Antibody substitutions against an archaeal leucine-rich repeat protein

The target is a leucine-rich repeat domain-containing protein from an Altiarchaeales archaeon.

Target sequence: MKTVSPDDARGLILSGKAPSGLHVEGYLYLHGCTSINSLPEGLHVGGYLYLVGCTSLKSLPEGMHVRGSLYLFKCTSLKRLPYSIHVGGSILCDPELIENLPYEDLPLYMGLKWDNQKTFDKRLEGAL

Starting antibody Fv, with heavy (HC) and light (LC) chains each numbered sequentially: VH: EVKLQESGPSLVKPSQTLSLTCSVTGDSITRKGWSWIRQFPGNRLEYMGFVSGSGLIHYNPSLKSRISITRDTSKNQYYLDLNSVTTEDTAVYYCANPSKGYWGQGTTVTVSS VL: DIELTQSPATLSVTPGNSVSISCRASQSLLRSTGKNMLFWYQQKSHESPRLLIKYATTLESGIPSRFSGSGSGTDFTLSINSVETEDLAVYFCQQYWPLPLTFGGGTKLEIK

Folding the sequences together gives this model.
Amino acid sequence: MKTVSPDDARGLILSGKAPSGLHVEGYLYLHGCTSINSLPEGLHVGGYLYLVGCTSLKSLPEGMHVRGSLYLFKCTSLKRLPYSIHVGGSILCDPELIENLPYEDLPLYMGLKWDNQKTFDKRLEGAL
Amino acid sequence: EVKLQESGPSLVKPSQTLSLTCSVTGDSITRKGWSWIRQFPGNRLEYMGFVSGSGLIHYNPSLKSRISITRDTSKNQYYLDLNSVTTEDTAVYYCANPSKGYWGQGTTVTVSS
Amino acid sequence: DIELTQSPATLSVTPGNSVSISCRASQSLLRSTGKNMLFWYQQKSHESPRLLIKYATTLESGIPSRFSGSGSGTDFTLSINSVETEDLAVYFCQQYWPLPLTFGGGTKLEIK
């Protein structure tokens, strides 16, 4: 799949027609998109990925690549994060997302950076 | 008391698949993460891979094309398969949860014609 | 991957004297809680590794108090005060920052 603009990527994702391996040039802004329940496998975002308020989103694809930061505030249906993702910046999210990761899985997430890093590190120390 | 015990062949021919079993007693493998770690002649230790309590997998990138870790929760066992072995895979193989200090006795595997 | 460099590779000591073993990490192991993700192990001949020290400084239950750990960030030390003959072993540092886990190359402690 060729690299697409943020507007084209938004359209493809909202219509359910985004192909696997979609490569988005620049920032991908999907705030408040309550109809989205998944993202394409292998999604690559060249900038920041904004998913604030995607209340129907249940999971993120494994192998997702975000060059910048990943914004997940108010993703109230998101119970689990993939562990094989790349985020060049930080994951910014409600603390509940960190608190709901299973203890037995925390070692898989140790390489990620969090806006609430202390919350993650405290949970990790309890798990180890 | 948690105990780990490795089992499998002690001799494997080059190009074959090395298959090992870790039997865990004293806790459910679904409650903790578990690793395979090997020790080469000369004492160097190498992390091979990890399976989480929920069944999620991580492999050392140095081995990723050759390694498979699986488990059977009904037997409370997890497994290592290492494909296409060479003499450089000769080592003592441990199952472990290092941060809890749990290590098996180790099993020596020699790769030789 | 995080490299751990141990020194010295071999150390000889007379019982009753004290020794220190160094482990240097290629990047900081200090997490936001103030804990360093650095662990020390003892391995006697024909045995599996035995955990001595967690989080750089915390002595594992059942380990003699003559063992201690210190350091932070990238530089860490395992100290054995008044070495005993049963301390003959190889000592390893290990990091648990991100996966993959990595180990130092080991320090062989010999008793004179």
């Amino acid at each position: 799949m060729k690299t697409v603009s943020p507007d084209d990527a938004r359209g493809l994702i909202l219509s359910g027609k985004a192909p696997s391996g979609l490569h988005v040039e620049g920032y991908l802004y999907l705030h408040g998109c309550t109809s989205i329940n998944s993202l394409p496998e292998g999604l690559h975002v060249g900038g920041y990925l904004y998913l604030v308020g995607c209340t129907s989103l249940k999971s993120l694809p494994e192998g997702m690549h975000v060059r910048g930061s990943l914004y997940l505030f108010k993703c109230t249906s998101l119970k689990r994060l993939p562990y094989s993702i790349h985020v060049g910046g930080s994951i910014l999210c409600d603390p509940e997302l960190i608190e709901n990761l299973p203890y037995e899985d925390l070692p898989l997430y140790m390489g990620l950076k969090w806006d609430n890093q202390k919350t993650f590190d405290k949970r990790l120390e309890g798990a180890l | 008391e948690v105990k780990l015990q490795e089992s499998g062949p002690s001799l494997v021919k080059p190009s074959q698949t090395l298959s090992l079993t870790c039997s865990v007693t004293g806790d459910s493998i679904t409650r903790k993460g578990w690793s395979w770690i090997r020790q080469f002649p000369g004492n160097r230790l190498e992390y091979m891979g990890f399976v989480s309590g929920s069944g999620l997998i991580h492999y050392n990138p140095s081995l990723k094309s050759r390694i498979s870790i699986t488990r059977d929760t009904s037997k409370n066992q997890y497994y290592l398969d290492l494909n296409s072995v060479t003499t450089e895979d000769t080592a003592v193989y441990y199952c472990a949860n290092p941060s809890k200090g749990y290590w098996g006795q180790g099993t020596t595997v020699t790769v030789s014609s | 991957d995080i490299e751990l460099t141990q020194s010295p590779a071999t150390l000889s000591v007379t019982p009753g004297n004290s020794v220190s073993i160094s482990c240097r990490a290629s990047q900081s192991l200090l997490r936001s809680t103030g804990k360093n993700m650095l662990f020390w192990y003892q391995q006697k001949s024909h045995e599996s590794p035995r955990l001595l020290i967690k989080y750089a400084t915390t002595l594992e239950s059942g380990i003699p108090s003559r063992f201690s750990g210190s350091g932070s960030g990238t530089d860490f030390t395992l100290s054995i005060n008044s070495v005993e003959t049963e301390d003959l072993a190889v000592y390893f540092c290990q990091q648990y920052w991100p996966l993959p886990l990595t180990f130092g190359g080991g320090t062989k402690l010999e008793i004179k």

All structures and outcomes here are computational predictions, not assay results.

Problem: HC L56, in CDR-H2, rests against target Y83, D105 and L108. Does L56G improve predicted binding, or is it a liability?

Solution: It improves predicted binding, and this mutant becomes the running best. Glycine only grazes Y83 and L108, while HC S54 takes over from HC I57 in hydrogen bonding to Y83. Removing bulk may let the loop settle more comfortably.

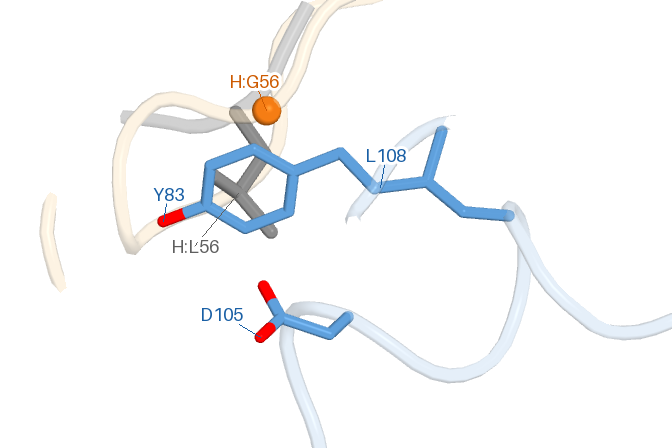
HC L56G beside target Y83, D105 and L108, with the old side chain gray, the new orange and the target blue. Throughout, dashed lines are the polar contacts of just the one model drawn; the text goes by what most predictions agree on, which may be fewer bonds.

Problem: HC R31 and G33, in CDR-H1, both graze target E104. Are R31T and G33A together bad news for predicted binding?

Solution: Yes, they are predicted to be bad news and are dropped. T31 still grazes E104, and A33 brushes target P107. HC S52 gains contact with target L108, but LC R31 and M37 lose target L124, suggesting a shifted fit.

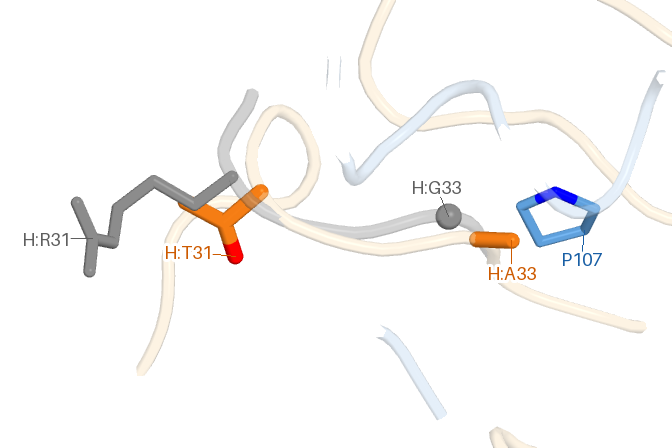
HC R31T and G33A with target P107.

Problem: HC R31 lies at the fringe of target E104. Determine whether predicted binding rises after R31K alone.

Solution: No, it stays about flat in the model, so arginine remains. Lysine keeps the positive charge and the marginal contact, probably leaving little to change.

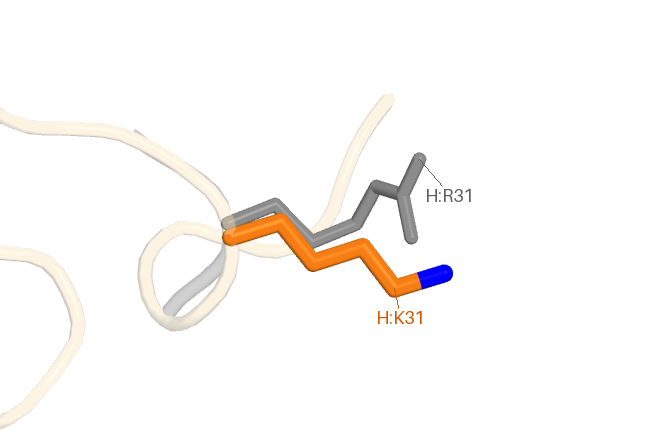
HC R31K, with no target residue close enough to draw.

Problem: HC H58 skims target L108. LC R31, in CDR-L1, contacts target L124, forms a salt bridge with D121 and hydrogen bonds to the M110 backbone. Could HC H58R with LC R31Y cost the binder some grip?

Solution: Yes, the predicted grip loosens drastically, and the mutant is discarded. No reliable binding arrangement emerges. Tyrosine cannot form the salt bridge, a plausible cause, though H58R may contribute.

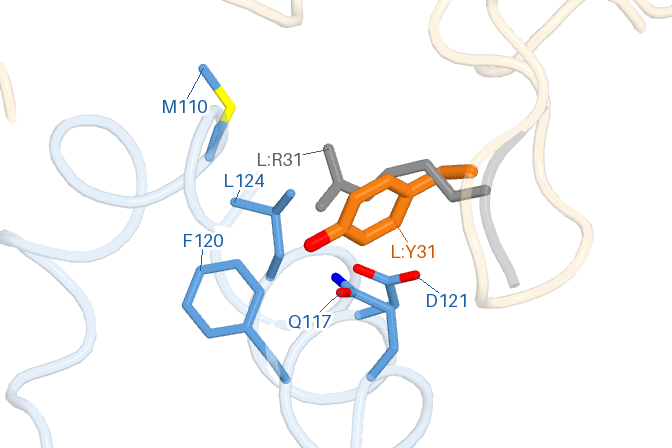
LC R31Y overlaid on the running best's pose, near target M110, D121 and L124.

Problem: HC K32 grazes target E104, HC S52 hydrogen bonds to D105, LC R31 pairs with D121, and LC W97 brushes M110. Will HC K32F and S52N with LC R31Y and W97R engage the target more strongly?

Solution: No, far less strongly by prediction, and none is kept. The model cannot place this mutant confidently. The recurrence of R31Y casts suspicion on it without isolating it.

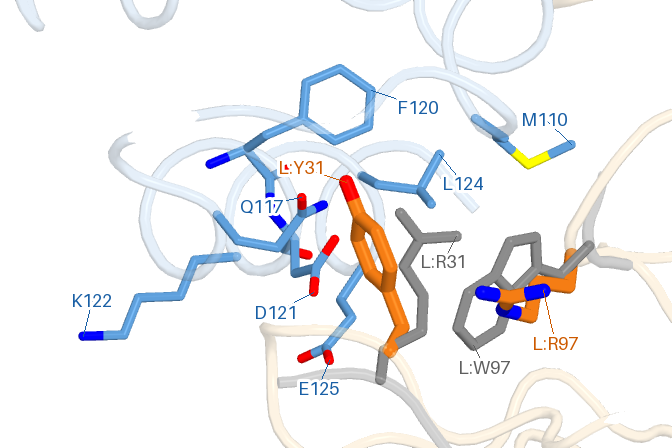
LC R31Y and W97R overlaid on the running best's pose, near target M110, D121 and L124.

Problem: HC K100, in CDR-H3, contacts target L128 and hydrogen bonds to its backbone. LC P98, in CDR-L3, lies against target M110 and G111. Does HC K100R with LC P98E improve predicted binding, or is it a liability?

Solution: It improves predicted binding, and both join the running best. R100 stays against L128 but bonds to the target A127 backbone, while E98 only skims M110. Arginine's branched tip may suit backbone carbonyls here, though either substitution could be responsible.

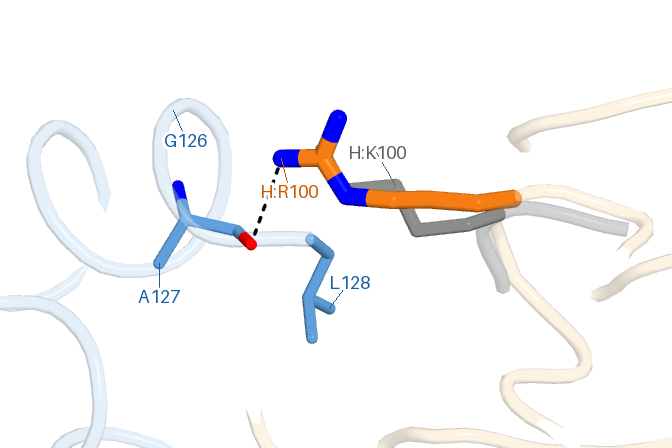
HC K100R beside target G126, A127 and L128.

Problem: HC G55 grazes target Y83, and HC I57 grazes L108. LC T33 contacts target D121 and K122 and hydrogen bonds to E125, while LC L99 meets L108 and M110. Are HC G55Q and I57V with LC T33I and L99F bad news for predicted binding?

Solution: No, they are predicted to be good news, and all enter the running best. I33 gives up the hydrogen bond but reaches target K118, F99 adds target P107, and Q55 and V57 remain peripheral. LC K35 gains a salt bridge with E125, and HC S54 trades bonds to Y83 and D105 for one to E104, keeping its backbone bond to Y83. Broader nonpolar contact may help, but the credit cannot be divided.

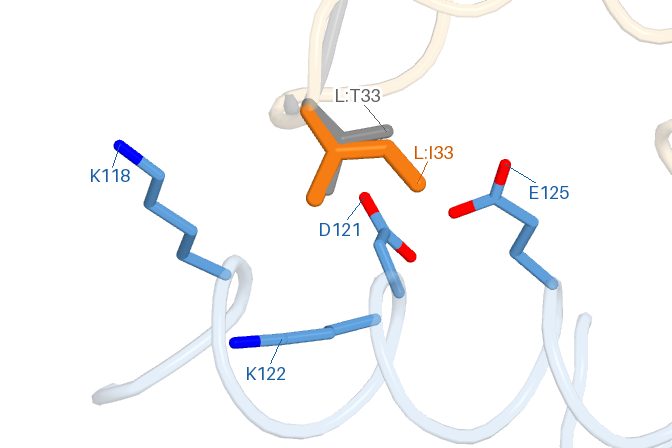
LC T33I among target K118, D121, K122 and E125.

Problem: LC R31 pairs with target D121, and LC Y55, in CDR-L2, lies against target E125 and hydrogen bonds to its backbone. Determine whether predicted binding rises after LC R31H with Y55A.

Solution: No, it falls steeply in the model, and both are rejected. No dependable pose is found. Histidine is shorter and mostly uncharged, and alanine lacks tyrosine's ring and hydroxyl, so either loss could matter.

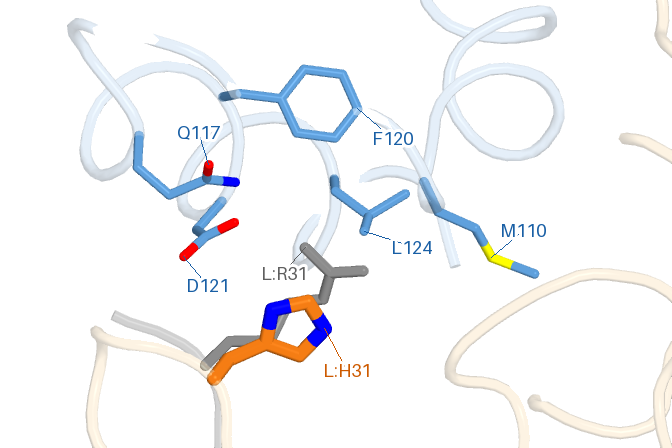
LC R31H near target M110, D121 and L124.

Problem: HC S54 hydrogen bonds to target E104 and has a backbone bond with Y83. Could S54K cost the binder some grip?

Solution: No, the predicted grip stays much as before, and serine is retained. Lysine loses these bonds and only brushes Y83, so they appear dispensable.

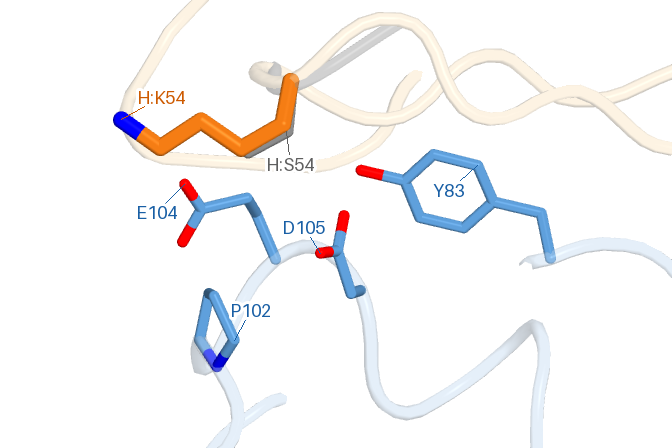
HC S54K near target Y83, E104 and D105.

Problem: HC G33 skims target E104, and HC Q55 skims Y83. Will G33Y with Q55V engage the target more strongly?

Solution: No, much less strongly by prediction, so neither is kept. Y33 reaches target P107 and L128, while V55 stays marginal. HC S54 switches from E104 to D105, HC S52 loses its packing with D105, and LC Y96 loses target M110. As with G33A, a side chain here may disturb neighboring contacts, although neither was tested alone.

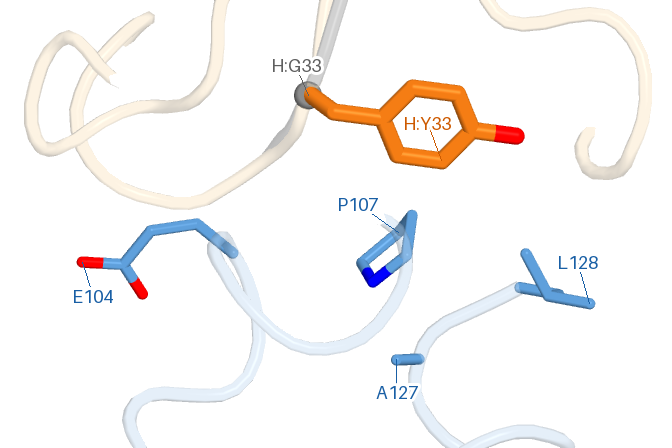
HC G33Y near target E104, P107, A127 and L128.

Problem: HC S52 and S54 hydrogen bond to target D105 and E104, respectively. LC S32 bonds to target D121, and LC Y96 contacts M110 and L128. Does combining HC S52G and S54H with LC S32G and Y96S improve predicted binding, or is it a liability?

Solution: It is a severe predicted liability and is set aside. The complex has no trustworthy pose, perhaps because polar contacts and an aromatic surface disappear together.

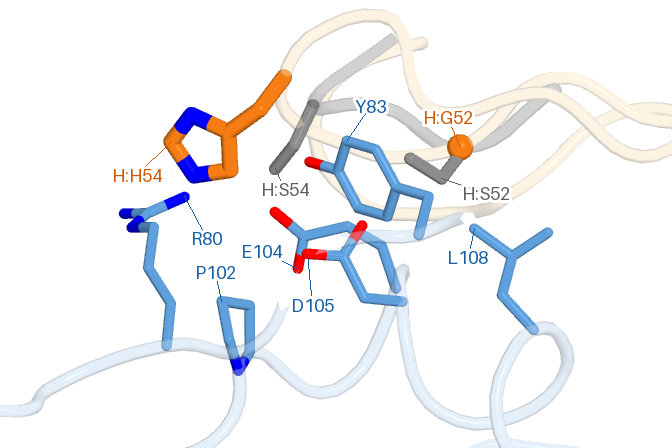
HC S54H and S52G overlaid on the running best's pose, near target Y83, E104 and D105.

Problem: LC S32 touches target Q117 and bonds to D121 through side-chain and backbone hydrogen bonds. Is S32I bad news for predicted binding?

Solution: No, it is predicted to be neither good nor bad, and serine stays. Isoleucine keeps the backbone bond and adds target K118, possibly offsetting the lost hydroxyl bond and LC M37's lost contact with target L124.

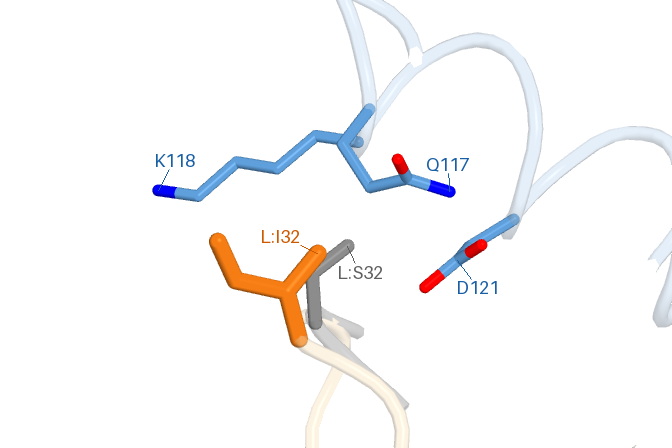
LC S32I beside target Q117, K118 and D121.

Problem: HC R31 grazes target E104, HC F50 covers P107 and L108, HC G56 skims Y83 and L108, and LC Y96 meets M110 and L128. Determine whether predicted binding rises after HC R31K, F50D and G56Y with LC Y96M.

Solution: No, it falls sharply in the model, and the mutant is dropped. Its placement is uncertain. R31K was neutral alone, so likelier causes are charge against a nonpolar patch, renewed bulk at HC 56, or losing the Y96 ring.

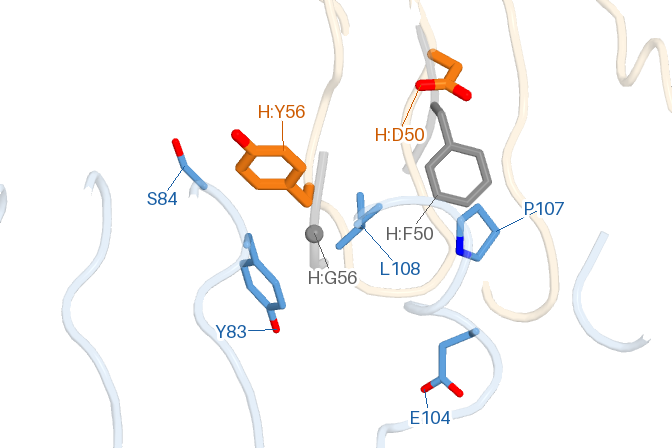
HC G56Y and F50D near target Y83, P107 and L108.

Problem: HC V57 lightly touches target L108. Could V57A cost the binder some grip?

Solution: No, the predicted grip is essentially unchanged, and valine stays. Alanine also grazes L108, suggesting that this side chain contributes little.

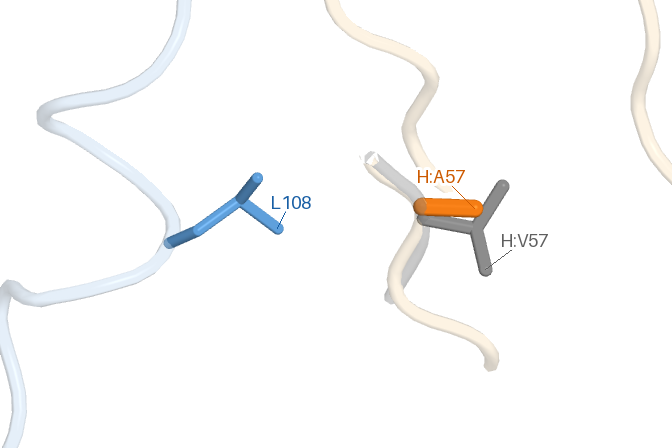
HC V57A near target L108.

The overall best carries HC G55Q, L56G, I57V and K100R with LC T33I, P98E and L99F. Its interface is confidently modelled, and its predicted binding far exceeds the starting design's.

Final sequence: VH: EVKLQESGPSLVKPSQTLSLTCSVTGDSITRKGWSWIRQFPGNRLEYMGFVSGSQGVHYNPSLKSRISITRDTSKNQYYLDLNSVTTEDTAVYYCANPSRGYWGQGTTVTVSS VL: DIELTQSPATLSVTPGNSVSISCRASQSLLRSIGKNMLFWYQQKSHESPRLLIKYATTLESGIPSRFSGSGSGTDFTLSINSVETEDLAVYFCQQYWEFPLTFGGGTKLEIK

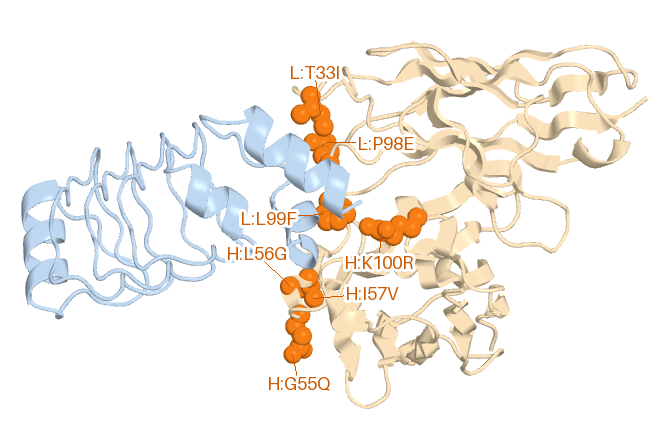
The final complex, with target pale blue, binder pale orange and side chains differing from the start as orange spheres.

The predictions favor aromatic side chains at HC 50, LC 96 and LC 99 against the nonpolar target residues P107, L108, M110 and L128. Along the target's D121 to E125 helical stretch, they favor LC R31 and K35 for salt bridges, Y55 for a backbone bond and I33 for packing. HC S52 bonds to target D105, and HC R100 to the A127 backbone. Many of these preferences rest on combined substitutions.

HC 54, HC 57 and LC 32 tolerate the single substitutions tried, and HC 31 accepts lysine. The predictions argue against bulk at HC 56 and, less directly, against enlarging HC G33, replacing LC R31 or putting charge at HC 50.